The target was the ACB domain of mouse acyl-CoA-binding domain-containing protein 5.

Target sequence: YETRFEAAVKVIQSLPKNGSFQPTNEMMLKFYSFYKQATEGPCKLSRPGFWDPIGRYKWDAWSSLGDMTKEEAMIAYVEEMKKIIETMPM

Starting binder: SEERIRRIARALRRELAGAAEEIFSGAENVYEIVDEIIERVRRRFGLSDRVVRAIRRIVRNAVRYVLENPGDVNERFFLDAVIARVTEYLREL

Structure prediction before any mutation:
Amino acid sequence: YETRFEAAVKVIQSLPKNGSFQPTNEMMLKFYSFYKQATEGPCKLSRPGFWDPIGRYKWDAWSSLGDMTKEEAMIAYVEEMKKIIETMPM
Amino acid sequence: SEERIRRIARALRRELAGAAEEIFSGAENVYEIVDEIIERVRRRFGLSDRVVRAIRRIVRNAVRYVLENPGDVNERFFLDAVIARVTEYLREL
């Protein structure tokens, strides 16, 4: 699963940012949180301060995955990539 | 009042969305633009100095994040994050 995960990360990073593809906040947060869980495991960081809106938003998404294992997160990342690819007009 | 909070949040979101190009391009006067937006919202809703300082701190920190992390988040993510924090602040007053 690590090889599939690494390939999926490259696919997601290569998606165009020029305005034809506009990921939702939910999509961005899913990919961010699954990536962090897959590479670093469950969130051990303290919640960023109230005055850091972007940091808190991202932390909440990562922390919400709880005890999801690294392998489960790698699988979830790949599955989410597949959903995005299936819905993109080509 | 929940309705008042929603009106403030909607107005702030609309004003910040109007400045997205300056924020995401890193315009030299971006903090002046943001401060003027917040002042317009203050005047419209009669916000106290304490509330204005809180909103300014939230907004400026998010702008700083965008400037320090180019390409990490888009306009929609920025706006939703800021408005969620501002709304939560207003509810706790």
């Amino acid at each position: 699963y690590e090889t599939r995960f690494e390939a999926a990360v490259k696919v997601i990073q290569s998606l165009p940012k020029n305005g034809s593809f506009q990921p939702t906040n939910e999509m961005m947060l899913k990919f961010y949180s699954f990536y962090k869980q897959a590479t670093e495991g469950p969130c051990k960081l303290s919640r960023p301060g109230f005055w850091d809106p972007i940091g808190r938003y991202k932390w909440d998404a990562w922390s919400s995955l709880g005890d999801m294992t690294k392998e489960e997160a790698m699988i979830a990342y790949v599955e989410e990539m597949k959903k995005i690819i299936e819905t993109m007009p080509m | 009042s929940e309705e008042r909070i929603r009106r403030i949040a909607r107005a702030l979101r609309r004003e910040l969305a109007g400045a997205a190009e300056e924020i995401f391009s890193g315009a030299e006067n971006v903090y002046e633009i943001v401060d003027e937006i917040i002042e317009r919202v203050r005047r419209r809703f009669g916000l106290s100095d304490r509330v204005v300082r809180a909103i300014r701190r939230i907004v400026r920190n998010a702008v700083r994040y965008v400037l320090e992390n180019p390409g990490d988040v888009n306009e929609r993510f920025f706006l939703d994050a800021v408005i969620a924090r501002v709304t939560e602040y207003l509810r706790e007053l």

All structures, and all effects of changes on binding, were computed rather than measured.

## Arg57 to methionine

We begin with R57M, which left computed binding about where it was. Arg57, on the binder's third helix, lay against the target's Trp51, and methionine did the same, suggesting that this contact needed no positive charge. The starting design remained the running best.

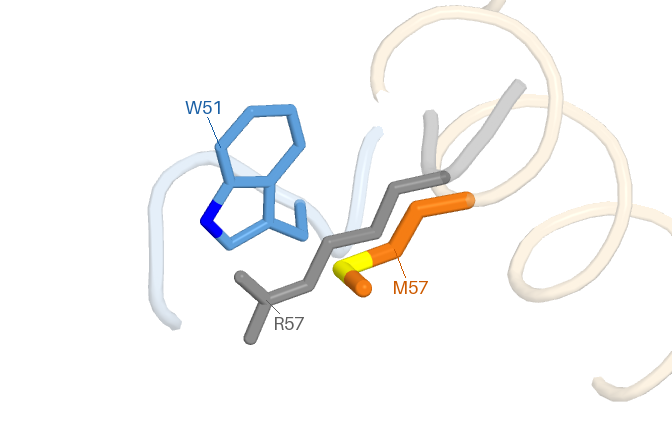
R57M beside target Trp51, with the old side chain in gray, the new one in orange and the target in blue. Only one of the repeated predictions is pictured each time, with dashes for its possible hydrogen bonds; some don't hold up in repeat predictions, and the text doesn't count them.

## Phe77 to leucine

On the fourth helix, F77L was neither favored nor disfavored, and was set aside. Phenylalanine had touched the target's Asn25, Met28, Leu29, Tyr57 and Lys58, with a backbone hydrogen bond to Asn25. Leucine kept only the packing against Asn25 and Leu29, while binder Asn74 met target Met28, perhaps compensating.

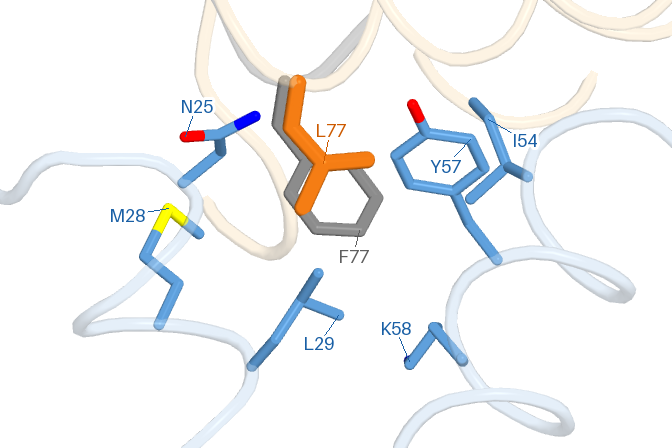
F77L among target Asn25, Met28, Leu29, Tyr57 and Lys58.

## Arg85 to aspartate

With R85D, also on the fourth helix, the design was predicted to bind far more tightly. Consider the charges: arginine had sat close to the target's Arg47 and Arg56, positive against positive. Aspartate kept the contacts with target Phe50 and Pro53 and formed a salt bridge to Arg56. Either relief of repulsion or the new attraction could have explained the gain. This variant became the running best.

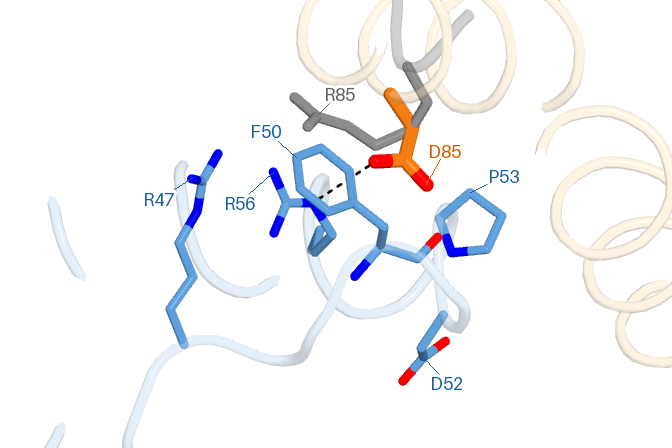
R85D with target Arg47, Phe50, Pro53 and Arg56.

## Asp80 to isoleucine

The modelled interface deteriorated with D80I. Isoleucine still rested against target Tyr57, but could not make aspartate's hydrogen bond to target Asn25. One turn away, binder Phe77 lost its backbone hydrogen bond to Asn25 and its contact with target Met28. A polar side chain seemed to help secure this region, and Asp80 stayed.

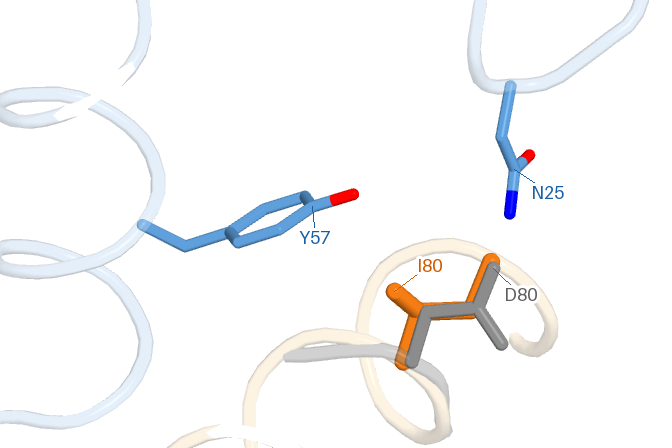
D80I beside target Asn25 and Tyr57.

## Ile58 to valine

Back on the third helix, I58V lowered computed binding. Isoleucine had spanned the target's Phe50, Trp51 and Pro53. Valine, one carbon smaller, no longer reached Trp51, and binder Ala54 shifted its contact from Trp51 to Phe50. The smaller residue probably covered this hydrophobic patch less well, and it was not kept.

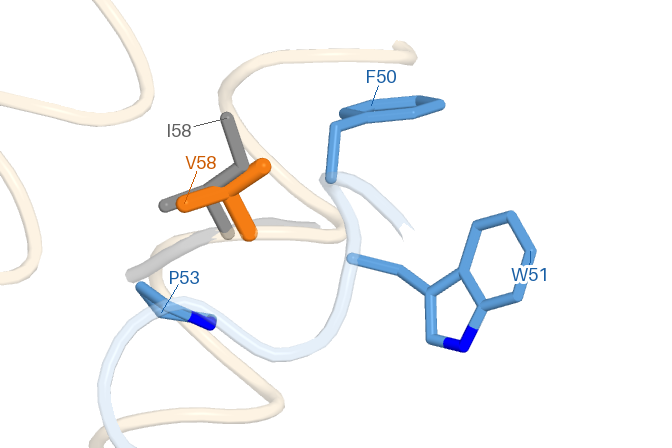
I58V with target Phe50, Trp51 and Pro53.

## Arg57 to methionine, revisited

R57M, now alongside Asp85, again made little difference to the prediction. Methionine touched both Phe50 and Trp51 on the target, but binder Ala54 and Ile58 lost contact with Trp51. The packing appeared merely redistributed, and the running best stood.

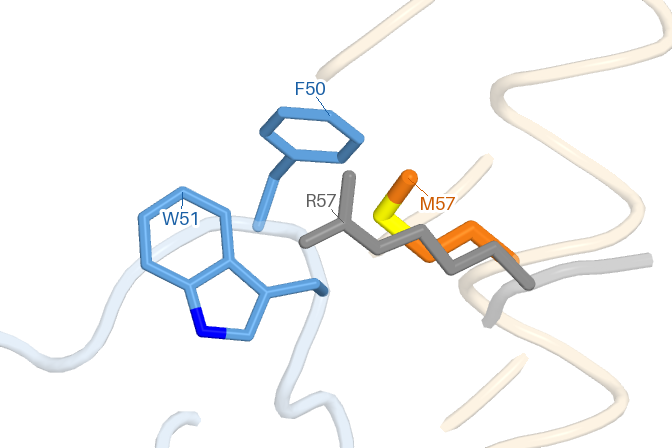
R57M beside target Phe50 and Trp51.

## Arg57 to isoleucine

What about a branched side chain there? R57I was predicted to bind about as tightly as the running best. Isoleucine took over the contact with target Trp51, while binder Ala54 and Ile58 again let go of that ring. Extra hydrophobicity brought no evident benefit, and arginine remained.

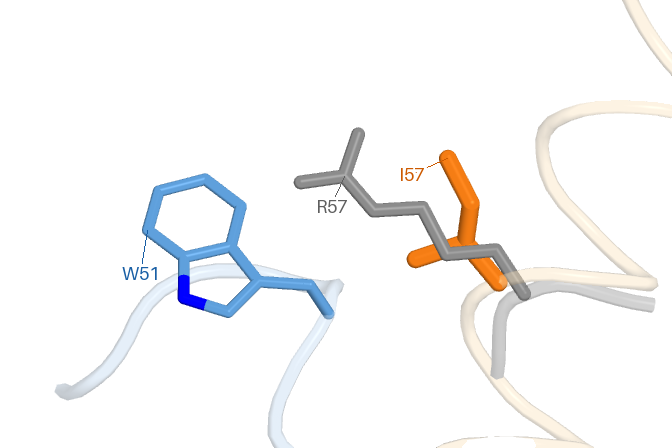
R57I next to target Trp51.

## Tyr65 to tryptophan

The calculation disfavored Y65W, farther along the third helix. Both rings leaned on target Ile54, but only tyrosine made a hydrogen bond to target Lys58. Tryptophan has no hydroxyl to accept a bond from lysine, a likely reason for the decline despite an added contact between binder Val73 and Ile54. Tyrosine was retained.

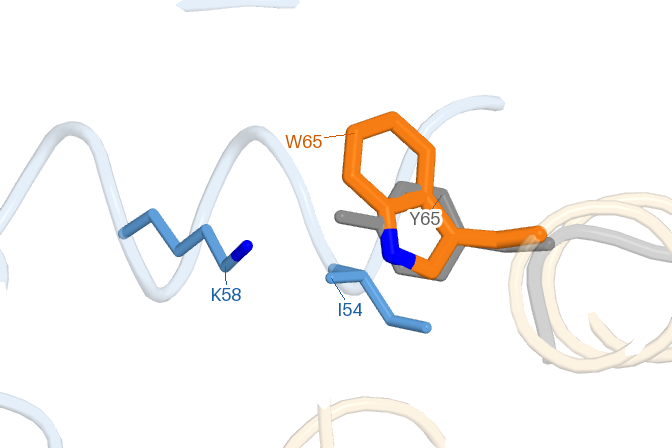
Y65W with target Ile54 and Lys58.

## Asp85 to threonine

Computed binding held roughly steady with D85T. Threonine preserved the contacts with target Phe50 and Pro53 but gave up the salt bridge to Arg56. Notice what that implied: since a neutral residue served about as well, the earlier gain probably came mostly from removing the bulky, positive arginine. The running best kept Asp85.

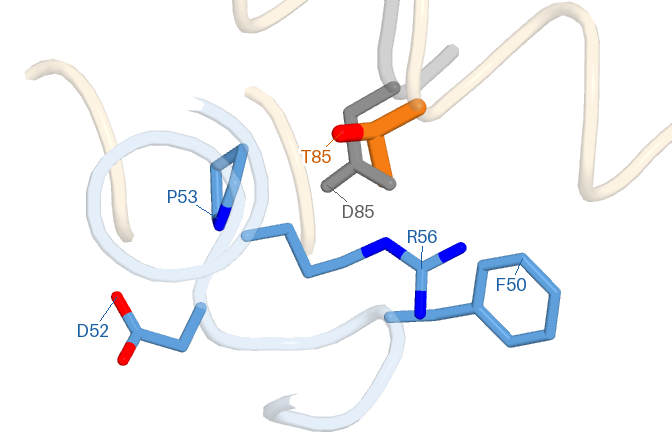
D85T among target Phe50, Asp52, Pro53 and Arg56.

## Ala81 to valine

With A81V, the modelled interface deteriorated sharply. Alanine, on the fourth helix, had nestled against target Ile54 and Tyr57. Valine reached Pro53 as well, but its binder neighbors suffered: Arg76 lost a backbone hydrogen bond to target Asn25, Phe77 left target Lys58, and Asp80 left Tyr57. The added bulk plausibly disturbed how the helix sat, and the change was dropped.

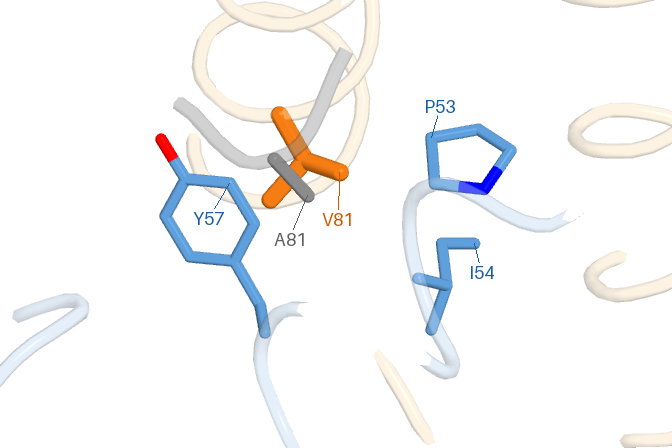
A81V with target Pro53, Ile54 and Tyr57.

## Arg57 to lysine

R57K was essentially neutral in the calculation and was not adopted. Lysine, long and positive like arginine, lay against target Trp51 in its place, and contacts elsewhere were unchanged.

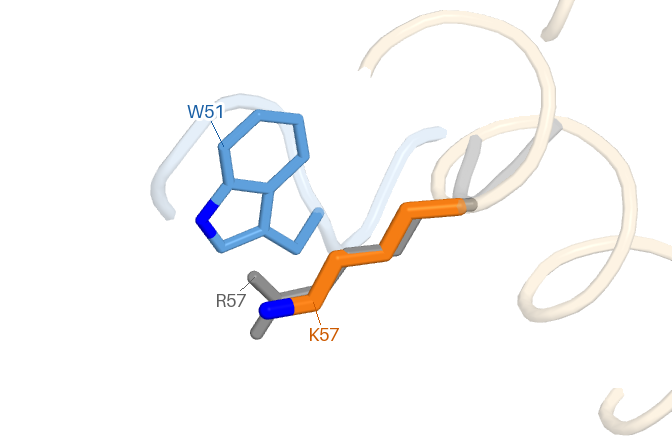
R57K next to target Trp51.

## Ala84 to aspartate

Computed binding went up with A84D. This fourth-helix alanine had simply touched target Tyr57, whereas aspartate both touched it and formed a hydrogen bond to it. A carboxylate is a good partner for a tyrosine hydroxyl, which may have outweighed the loss of binder Arg76's backbone bond to target Asn25. The running best now carried A84D/R85D.

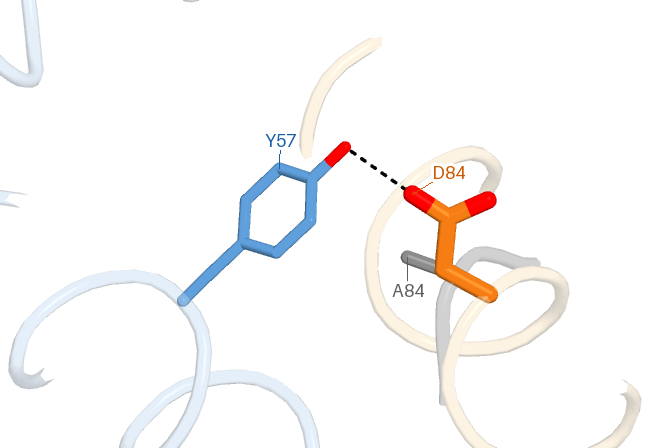
A84D beside target Tyr57.

## Tyr89 to histidine

Near the end of that helix, Y89H improved the modelled interface and joined the running best. The smaller histidine ring lay against target Phe50, as tyrosine had. Binder Arg57 gained a contact with Phe50, while binder Glu88 lost its own. These shifts did not clearly explain the improvement.

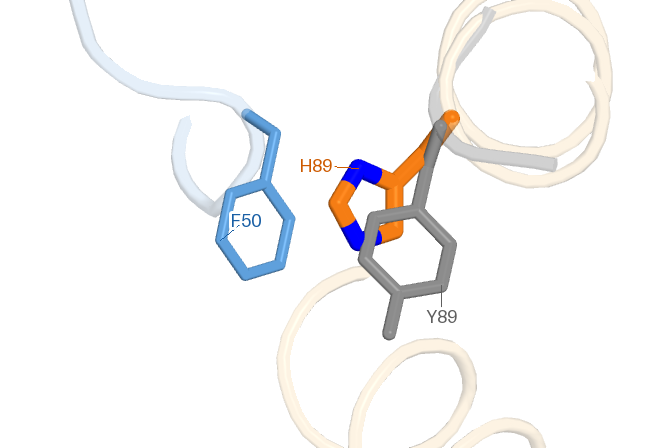
Y89H next to target Phe50.

## His89 to lysine

The H89K variant was predicted to bind about equally well. Lysine maintained the contact with target Phe50, presumably through its long hydrocarbon stem, so a ring seemed unnecessary here. Histidine stayed in the running best.

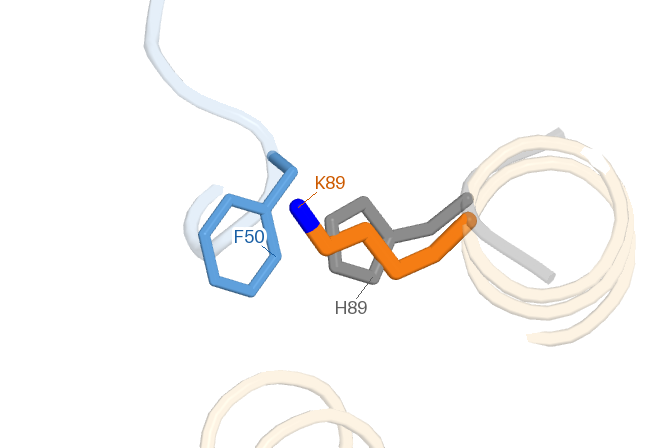
H89K beside target Phe50.

## Ala81 to phenylalanine

A81F was strongly disfavored by the calculation. Alanine had fitted against the target's Pro53, Ile54 and Tyr57. Phenylalanine kept Tyr57 but traded the others for Asn25 and Leu29, and binder Phe77 and Asp80 both lost their packing against Tyr57. As with valine, the site appeared too cramped for a larger residue, and alanine remained.

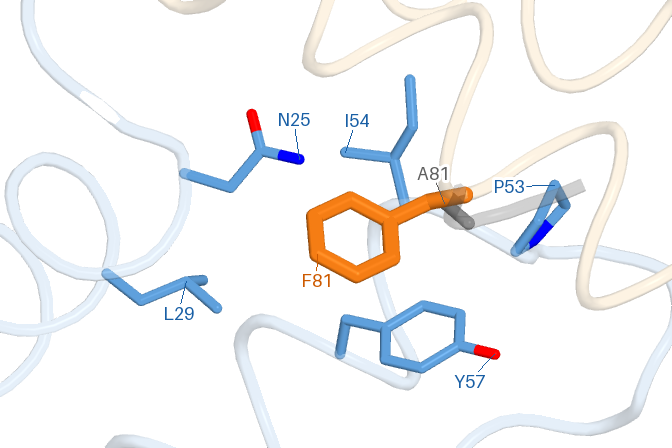
A81F among target Asn25, Leu29, Pro53, Ile54 and Tyr57.

## Arg57 to lysine, revisited

Repeated on the updated running best, R57K once more left computed binding about level and was not carried forward. Arginine by now touched target Phe50 and Trp51, while lysine reached only Trp51. That extra Phe50 contact apparently mattered little.

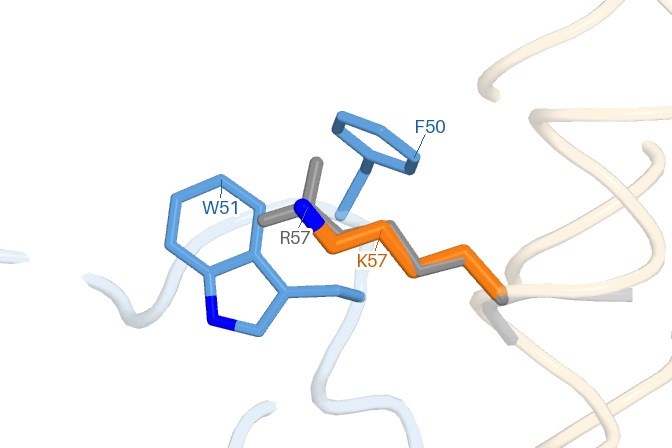
R57K with target Phe50 and Trp51.

## His89 to valine

With H89V, the design was predicted to bind more weakly. Valine still met target Phe50, but binder Arg57 lost touch with that ring, and binder Glu88 lost its salt bridge to target Arg47. Since the Arg57 contact had just looked dispensable, the salt bridge was the likelier cost, perhaps an indirect effect of valine's short, branched shape. Histidine was kept.

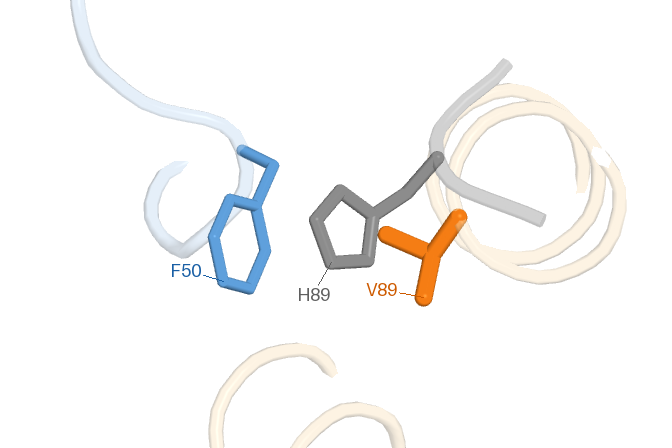
H89V next to target Phe50.

## What the predictions favored

The best design overall carried A84D/R85D/Y89H and was predicted to bind far more tightly than the starting binder.

Final binder: SEERIRRIARALRRELAGAAEEIFSGAENVYEIVDEIIERVRRRFGLSDRVVRAIRRIVRNAVRYVLENPGDVNERFFLDAVIDDVTEHLREL

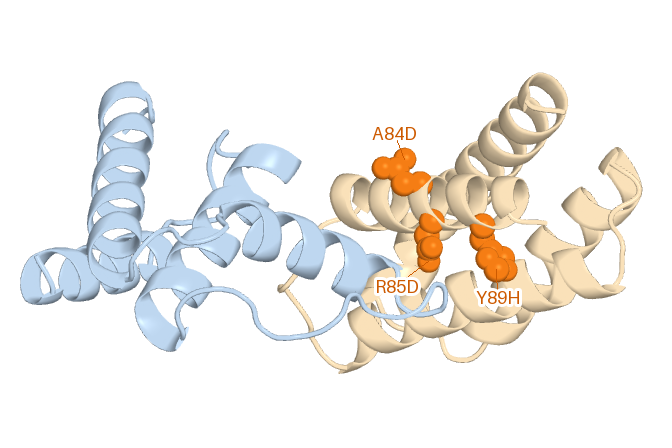
The final complex, with the target in pale blue, the binder in pale orange and the side chains of A84D/R85D/Y89H as orange spheres.

So what did this target want? On the binder's third helix, the predictions favored isoleucine over valine at position 58, against the target's hydrophobic patch around Phe50 and Pro53. They favored tyrosine over tryptophan at 65, where it could hydrogen-bond to target Lys58. Binder position 57 accepted arginine, lysine, methionine or isoleucine against target Trp51. Binder Asn61 bonded to the Trp51 backbone and binder Asp72 paired with Lys58, though neither was varied.

On the fourth helix, the predictions favored a small alanine at 81, flanked by hydrogen-bonding aspartates at 80 and 84 facing target Asn25 and Tyr57. Binder position 77 took phenylalanine or leucine. Near the target's Arg47 and Arg56, position 85 did best with a short acidic or neutral polar residue, and binder Glu88 formed salt bridges to both arginines in the final model. At binder position 89, histidine or lysine was preferred to tyrosine or valine.

Above all, the calculations argued against added bulk at binder position 81, and against an arginine at 85 facing the target's own positive charges.